# Reading a minibinder's interface with a Streptomyces DUF6299 protein

The surface this minibinder covers is built mostly from beta strands, with a few loops alongside. It belongs to a DUF6299 domain-containing protein from Streptomyces, and it mixes hydrophobic leucines, prolines and phenylalanines with polar serines, threonines and arginines.

The target sequence, possibly one domain of the full protein: MLCAAPGPAAAAPGESITVDPTGKVAEDGTVTLSGTYRCTRAAGPVFITSSISQSRLDTRRSIGSSQALCDGAEHRWENTGKAPSNSVKPGKANVEATLMELRLTKGLPLPFFHAAQRQDVALSKG

The starting binder, with 64 residues and three helices: MSKEEMRAIEAIVEHIFSLYKSGYSLANIEVVINFFKEKYKNKPVMLVVLEVTLEIIKEKFAAQ

The predicted pose of the binder on its target:
């Protein structure tokens, strides 16, 4: 039986990620997104990845990554990244955040998803 | 540059493009590239290759 294509999936039991309803975009194009997460076990390192889109025609943009601590407790995450060409502006943005583990297969990392959330946020100047 | 380093470069680039072909997102692939940048932080040729590979991947996503 063939597996589905890789991508964000629903959270595993006891694991979660959230996105705060407000984020920031600075004058220089620096975007800051944040939220909470929880994960319990991982064989390899786990990261919080985040991305934004501001319209259906807009290319989804990566906004940094952070390493997660998977100890079963809730933690906060914050990712900061500079958007190219000042293409991100204050207002509504759709954010996708994932808890993504890198599992080694023959010494090469493959992403495995522990949790994901898509959330509309309000980007404010800052 | 050693033959060992050349083989690693080839395998890593191939892996990254296979992630793209398999449908992983740009955000997913950037994390994988950063993993390699840390692993090879003392190998400047590898770091240049990883930066170039990332730019190529970004261009492929922009063309979709």
């Amino acid at each position: 039986m063939l597996c589905a294509a890789p991508g964000p999936a629903a959270a595993a039991p006891g694991e979660s990620i959230t996105v705060d309803p407000t984020g920031k975009v600075a004058e220089d194009g620096t975007v800051t997104l944040s939220g909470t997460y929880r994960c319990t076990r991982a064989a390899g390192p786990v990261f919080i990845t985040s991305s934004i889109s501001q319209s259906r025609l807009d290319t989804r943009r990566s906004i940094g990554s952070s390493q997660a601590l998977c100890d079963g407790a809730e933690h906060r995450w914050e990712n900061t990244g500079k958007a190219p060409s000042n293409s991100v502006k204050p207002g509504k943005a759709n954010v996708e955040a994932t808890l993504m583990e890198l599992r080694l297969t023959k010494g090469l990392p493959l992403p495995f998803f522990h949790a994901a959330q898509r959330q509309d946020v309000a980007l404010s100047k800052g | 540059m050693s033959k060992e380093e050349m083989r690693a470069i080839e395998a890593i680039v191939e892996h990254i493009f296979s992630l793209y072909k398999s449908g992983y997102s740009l955000a997913n692939i950037e994390v994988v590239i950063n993993f390699f940048k840390e692993k090879y932080k003392n190998k400047p040729v590898m770091l240049v290759v990883l930066e170039v590979t990332l730019e190529i991947i970004k261009e492929k996503f922009a063309a979709q």

Each candidate mutates the best design so far, called the parent, and is compared with it. All structures and binding outcomes here are computer predictions rather than laboratory measurements.

## 1. Asparagine 28 to glutamine, phenylalanine 35 to tyrosine

Both mutations sit in the binder's second helix, where Asn28 rests against the target's Met100 and Phe113, and Phe35 against its Leu102 and Pro109. Together they are predicted to weaken binding, and the binder cannot be placed with confidence. The longer amide or the added hydroxyl may suit these nonpolar partners poorly, but their effects can't be separated.

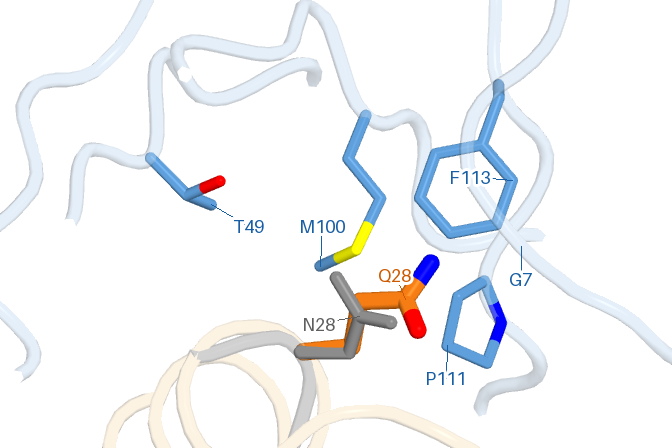
Asparagine 28 (gray) to glutamine (orange), overlaid on the parent's pose, with target residues including Met100 and Phe113 in blue. The close-ups each come from a single predicted structure, whose polar contacts are dashed; the text goes by what most predictions agree on, which may be fewer bonds.

## 2. Phenylalanine 35 to tryptophan

The ring that lies on the target's Leu102 and Pro109 becomes a larger, fused pair of rings. Predicted affinity rises sharply, and this candidate becomes the parent. Trp35 keeps both partners and also reaches the target's Leu104, so its broader face probably buries more of this hydrophobic patch.

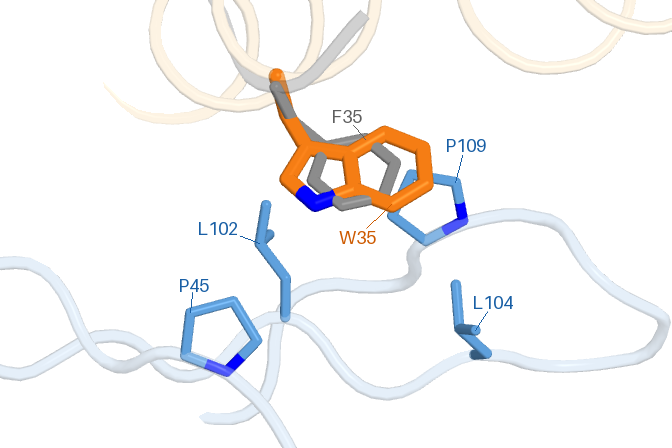
Phenylalanine 35 to tryptophan, beside the target's Pro45, Leu102, Leu104 and Pro109.

## 3. Glutamate 30 to tryptophan, phenylalanine 36 to tryptophan

In the second helix, Glu30 grazes the target's Ser62, while Phe36 sits against its Leu108 and Pro109. The double mutant is a far poorer predicted binder. No reliable bound arrangement emerges. One or both sites may lack room for so large a side chain.

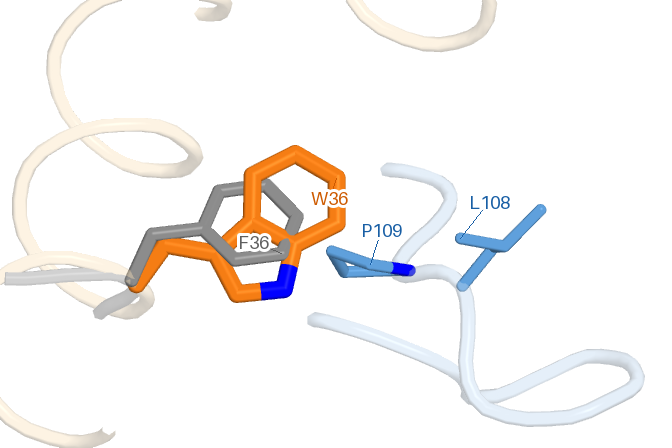
Phenylalanine 36 to tryptophan, with the target's Leu108 and Pro109.

## 4. Alanine 27 to threonine

Ala27, also in the second helix, makes a backbone hydrogen bond to the target's Ser62. With threonine, predicted affinity is essentially unchanged, so the parent stays. Thr27 lies against the target's Thr49 and Ser62 and hydrogen-bonds to the latter. Meanwhile the binder's Leu19 loses contact with the target's Pro111, which may offset any gain.

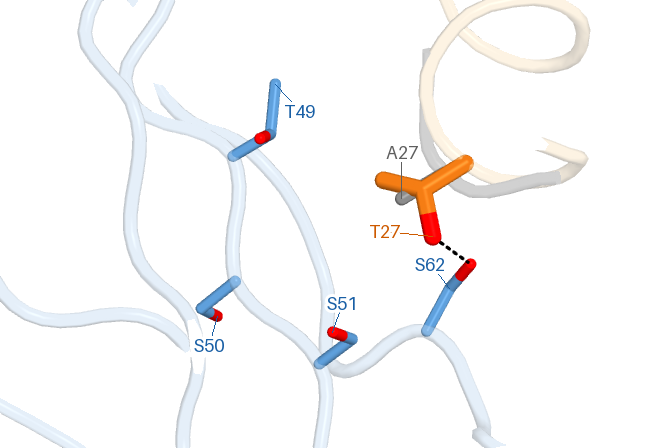
Alanine 27 to threonine, near the target's Thr49, Ser50, Ser51 and Ser62.

## 5. Valine 32 to phenylalanine

This mutation puts an aromatic ring where a small second-helix side chain meets the target's Pro111. It is predicted to impair binding severely, and the binder's position becomes uncertain. Both residues are hydrophobic, so size and shape are the likely trouble: the ring may hold the two surfaces apart.

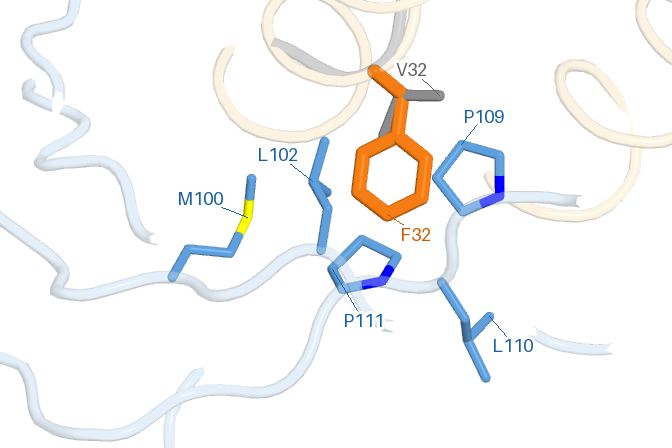
Valine 32 to phenylalanine, overlaid on the parent's pose near the target's Met100, Leu102, Pro109 and Pro111.

## 6. Tryptophan 35 to tyrosine

The parent's Trp35 spans the target's Leu102, Leu104 and Pro109. With tyrosine there, the candidate is predicted to bind more weakly. Tyr35 holds on to Leu102 and Pro109 but, like phenylalanine, misses Leu104. That supports the idea that tryptophan's advantage comes from covering the extra leucine.

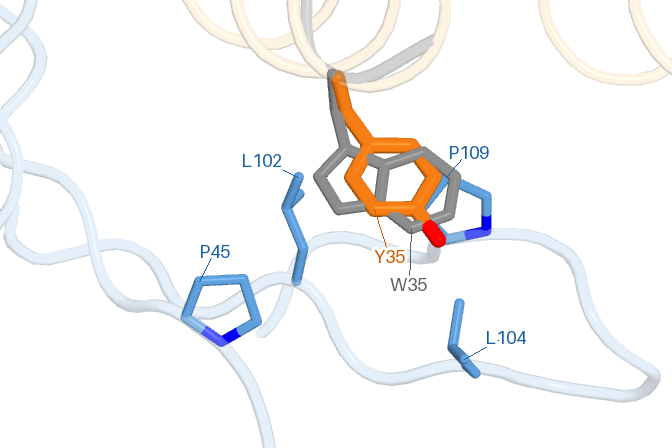
Tryptophan 35 to tyrosine, with the target's Pro45, Leu102, Leu104 and Pro109.

## 7. Serine 22 to glutamate

Ser22, in the first helix, only brushes the target's Pro6. Glutamate is predicted to strengthen binding and is carried forward. The contacts don't explain why: Glu22 has no consistent partner on the target, and the binder's Leu19 and Val32 both ease away from the target's Pro111.

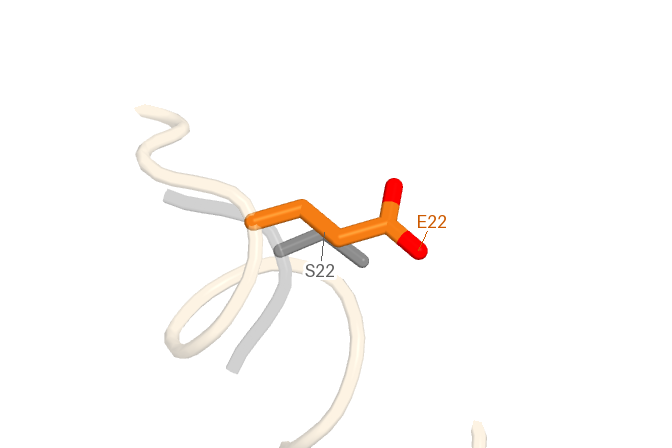
Serine 22 to glutamate, with no target residue near enough to show.

## 8. Histidine 15 to leucine

From the first helix, His15 lies along the target's Leu108, Pro109 and Leu110 and hydrogen-bonds to the backbone of Pro109. Predicted affinity falls steeply with leucine, and no dependable binding mode remains. Leucine matches its hydrophobic neighbors, but its side chain cannot form a hydrogen bond, which is probably the important loss.

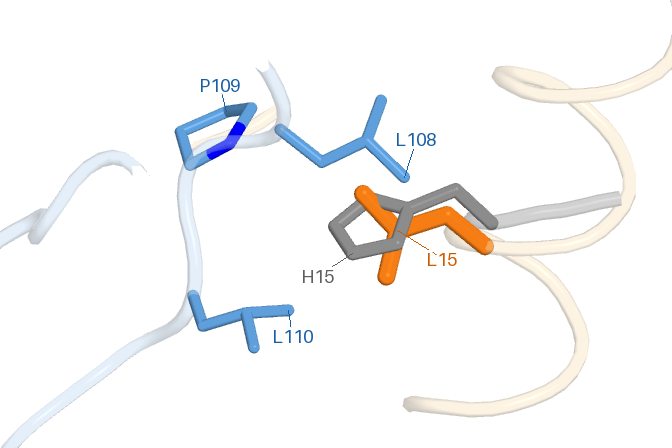
Histidine 15 to leucine, overlaid on the parent's pose beside the target's Leu108, Pro109 and Leu110.

## 9. Glutamate 30 to leucine, phenylalanine 36 to aspartate

In the current parent, Glu30 hydrogen-bonds to the target's Ser62, and Phe36 covers its Leu108 and Pro109. This candidate is predicted to bind much more weakly. The binder settles in a different orientation, with neither new residue in stable contact with the target. Burying aspartate's charge against leucine and proline would be costly, though the lost hydrogen bond may contribute too.

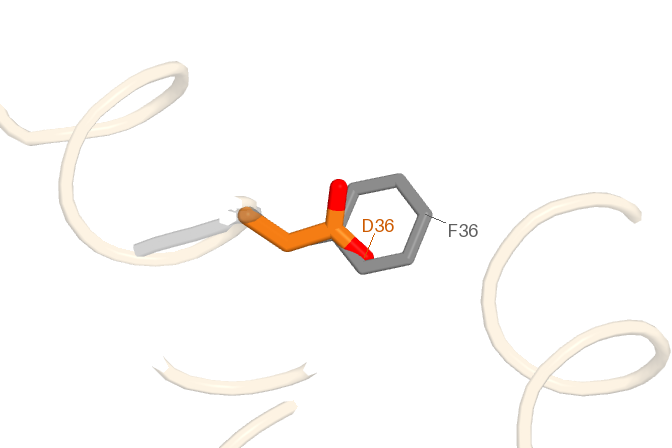
Phenylalanine 36 to aspartate, with the parent overlaid on the candidate's pose and no target residue in drawing range.

## 10. Histidine 15 to aspartate

A short, acidic side chain replaces the ring that touches the target's Leu108, Pro109 and Leu110 and bonds to the backbone there. The result is a much poorer predicted binder, with no well-defined placement. Polarity alone seems insufficient. Charged aspartate cannot donate a hydrogen bond to a proline's carbonyl, and it offers the leucines little surface.

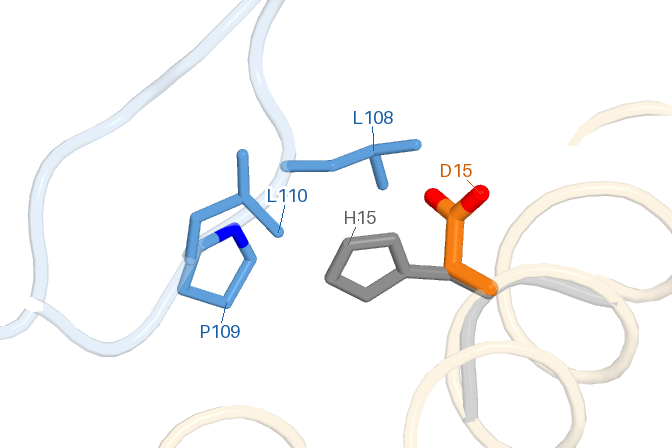
Histidine 15 to aspartate, overlaid on the parent's pose with the target's Leu108, Pro109 and Leu110.

## 11. Valine 32 to phenylalanine, alongside Glu22

In the parent carrying Glu22, Val32 makes only glancing contact with the target's Leu102, Pro109 and Pro111. Phenylalanine is again predicted to weaken binding greatly, leaving the complex uncertain. Light contact evidently need not mean spare room, since a gap that valine loosely fills may still be too tight for a ring.

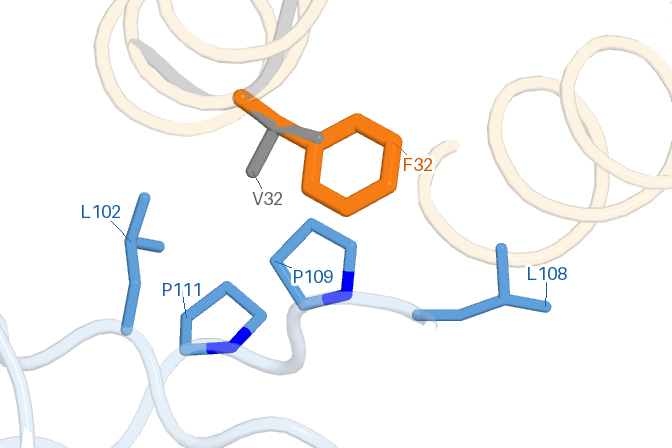
Valine 32 to phenylalanine, overlaid on the parent's pose among the target's Leu102, Leu108, Pro109 and Pro111.

## 12. Valine 31 to isoleucine

Val31, in the second helix, nestles among the target's Phe47, Met100 and Leu102, and isoleucine adds just one carbon. Predicted affinity falls sharply. Ile31 keeps those partners and adds the target's Thr49 and Ser65, while the binder's Val32 regains the target's Pro111. These gains don't explain the drop, though the extra carbon may crowd the site's polar edge.

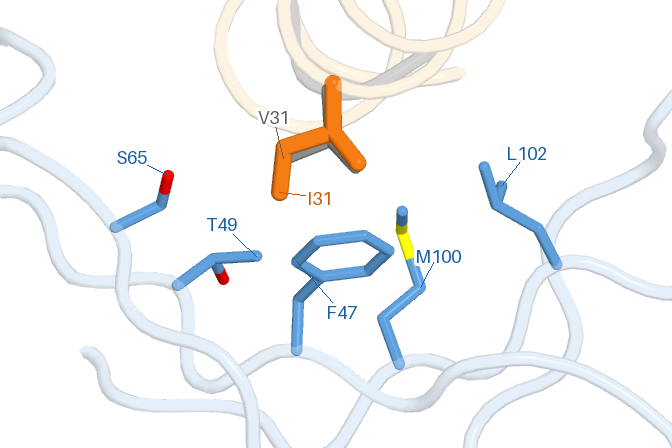
Valine 31 to isoleucine, among the target's Phe47, Thr49, Ser65, Met100 and Leu102.

## 13. Methionine 1 to proline, alanine 62 to phenylalanine

The binder's Met1 has no lasting contact with the target, and its Ala62, in the third helix, just skims the target's Thr59. The pair is predicted to improve binding, and both mutations join the parent. Pro1 stays unengaged, while Phe62 lies against the target's Thr59 and Arg61. Aromatic rings often pair well with arginine, making this a plausible source of the gain, but neither mutation is tested alone.

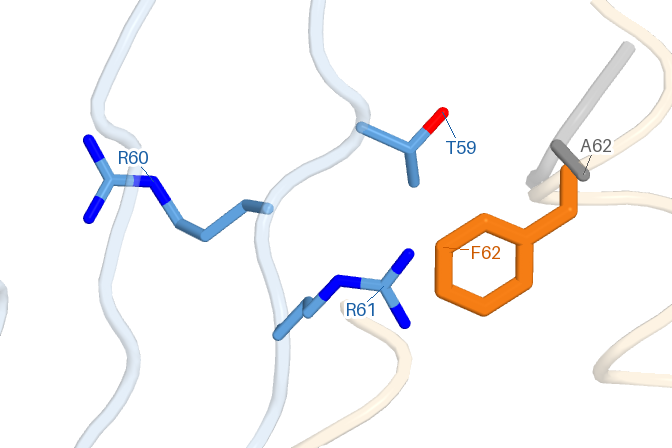
Alanine 62 to phenylalanine, beside the target's Thr59, Arg60 and Arg61.

## 14. Tyrosine 24 to aspartate

Tyr24 sits in the loop between the first two helices, against the target's Pro6, Pro111 and Phe113. Aspartate is predicted to impair binding heavily. The binder docks differently, and Asp24 finds no steady partner. A small charged group is probably a poor substitute for an aromatic face among these nonpolar rings.

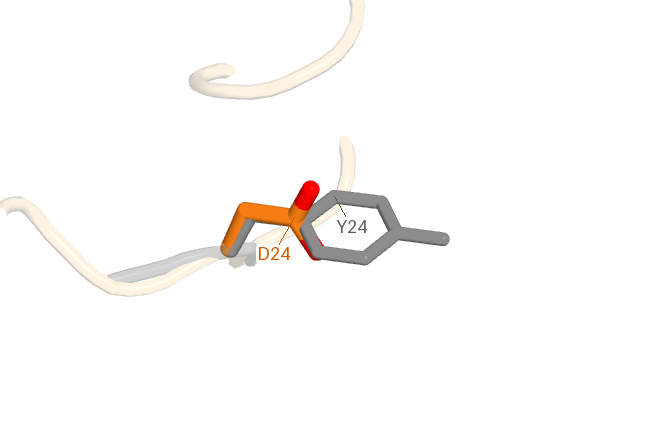
Tyrosine 24 to aspartate, with the parent overlaid on the candidate's pose and no target residue close enough to draw.

## 15. Glutamate 22 to isoleucine

In this parent, Glu22 lightly touches the target's Ala5 and Pro6. The isoleucine candidate is predicted to bind far more weakly. Ile22 settles onto Pro6, and the target's Pro111 gains contact with the binder's Val32 and a backbone hydrogen bond from its Tyr24. However, the binder's His15 loses the target's Leu110. A shift in the first helix may be responsible, though the contacts hardly account for so large a drop.

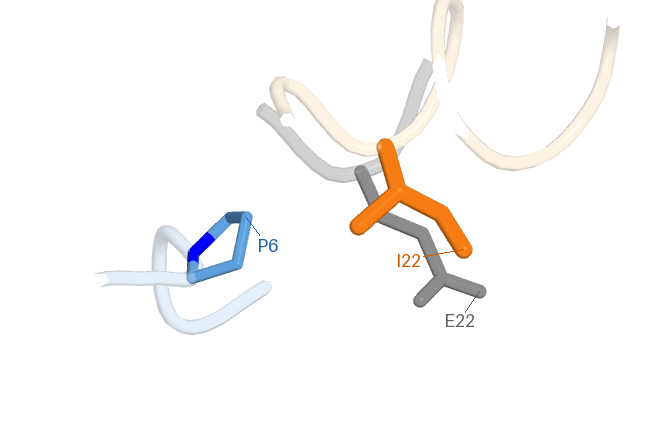
Glutamate 22 to isoleucine, next to the target's Pro6.

## 16. Tyrosine 24 to valine

A small hydrophobic residue replaces the ring that meets the target's Pro6, Pro111 and Phe113. Predicted affinity falls. Val24 reaches only Pro111, and the binder's Phe62 leaves the target's Thr59 and Arg61. New contacts from the binder's Leu19 to the target's Pro111, and from its Asn28 to the target's Thr49, apparently don't compensate. Valine seems to suit this patch better than aspartate, but lacks tyrosine's reach.

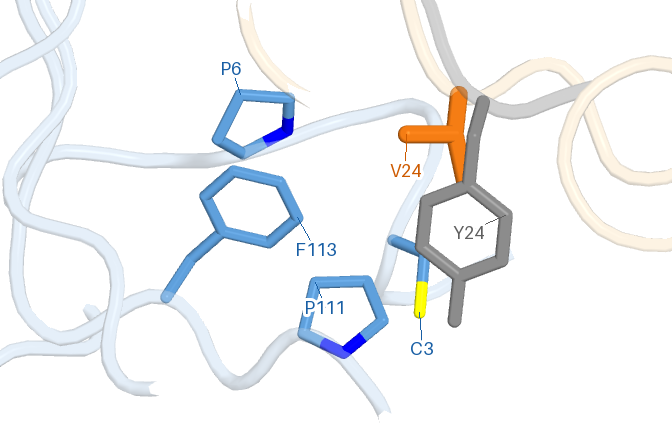
Tyrosine 24 to valine, with the target's Cys3, Pro6, Pro111 and Phe113.

## 17. Histidine 15 to valine

Valine puts a short, branched side chain where His15 contacts the target's Leu108, Pro109 and Leu110 and bonds to the Pro109 backbone. The mutation is predicted to weaken binding drastically. Val15 retains only Leu108, and the hydrogen bond is gone. Taken with leucine and aspartate, this suggests that the site needs packing and hydrogen bonding from the same side chain.

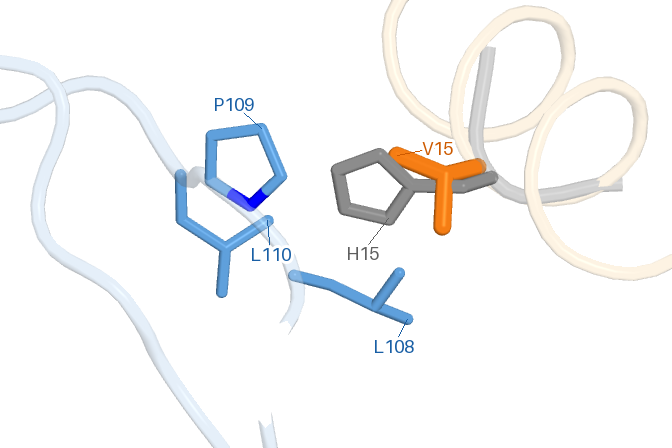
Histidine 15 to valine, beside the target's Leu108, Pro109 and Leu110.

## What this target wants from a binder

The best design is candidate 13, a far better predicted binder than the start, with a confidently modelled interface. It carries methionine 1 to proline, serine 22 to glutamate, phenylalanine 35 to tryptophan and alanine 62 to phenylalanine.

Its sequence: PSKEEMRAIEAIVEHIFSLYKEGYSLANIEVVINWFKEKYKNKPVMLVVLEVTLEIIKEKFFAQ

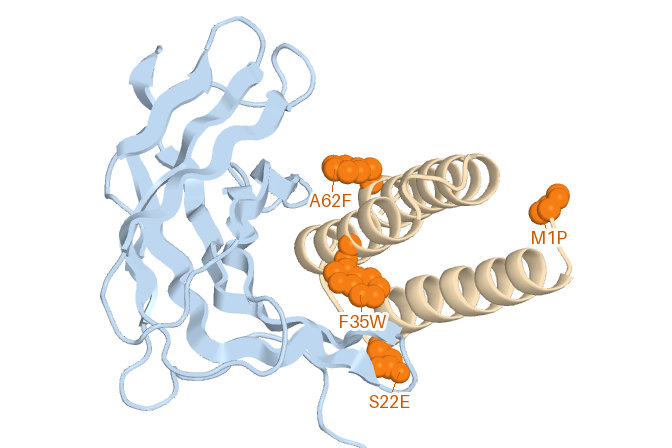
The final complex, with the target in pale blue, the binder in pale orange and side chains that differ from the start as orange spheres.

The predictions favor rings over the target's hydrophobic patches: tryptophan at binder position 35 to span Leu102, Leu104 and Pro109, and tyrosine at 24 to bridge Pro6, Pro111 and Phe113. At 15 they favor histidine, which both packs against the target's strand and hydrogen-bonds to its backbone. At 31 and 32 they prefer compact valines.

The binder's Asn28 and Phe36 look worth keeping, although each is changed only alongside another mutation. The same caution applies to its Phe62, which extends the interface to the target's Thr59 and Arg61. At the rim, binder position 22 does best with glutamate.

The predictions argue against extra bulk at 31 or 32, smaller side chains at 24 or 35, isoleucine at 22, and aspartate facing the target's leucines and prolines. They also caution against adding contacts for their own sake, since a side chain can touch more of this target and still lower predicted affinity.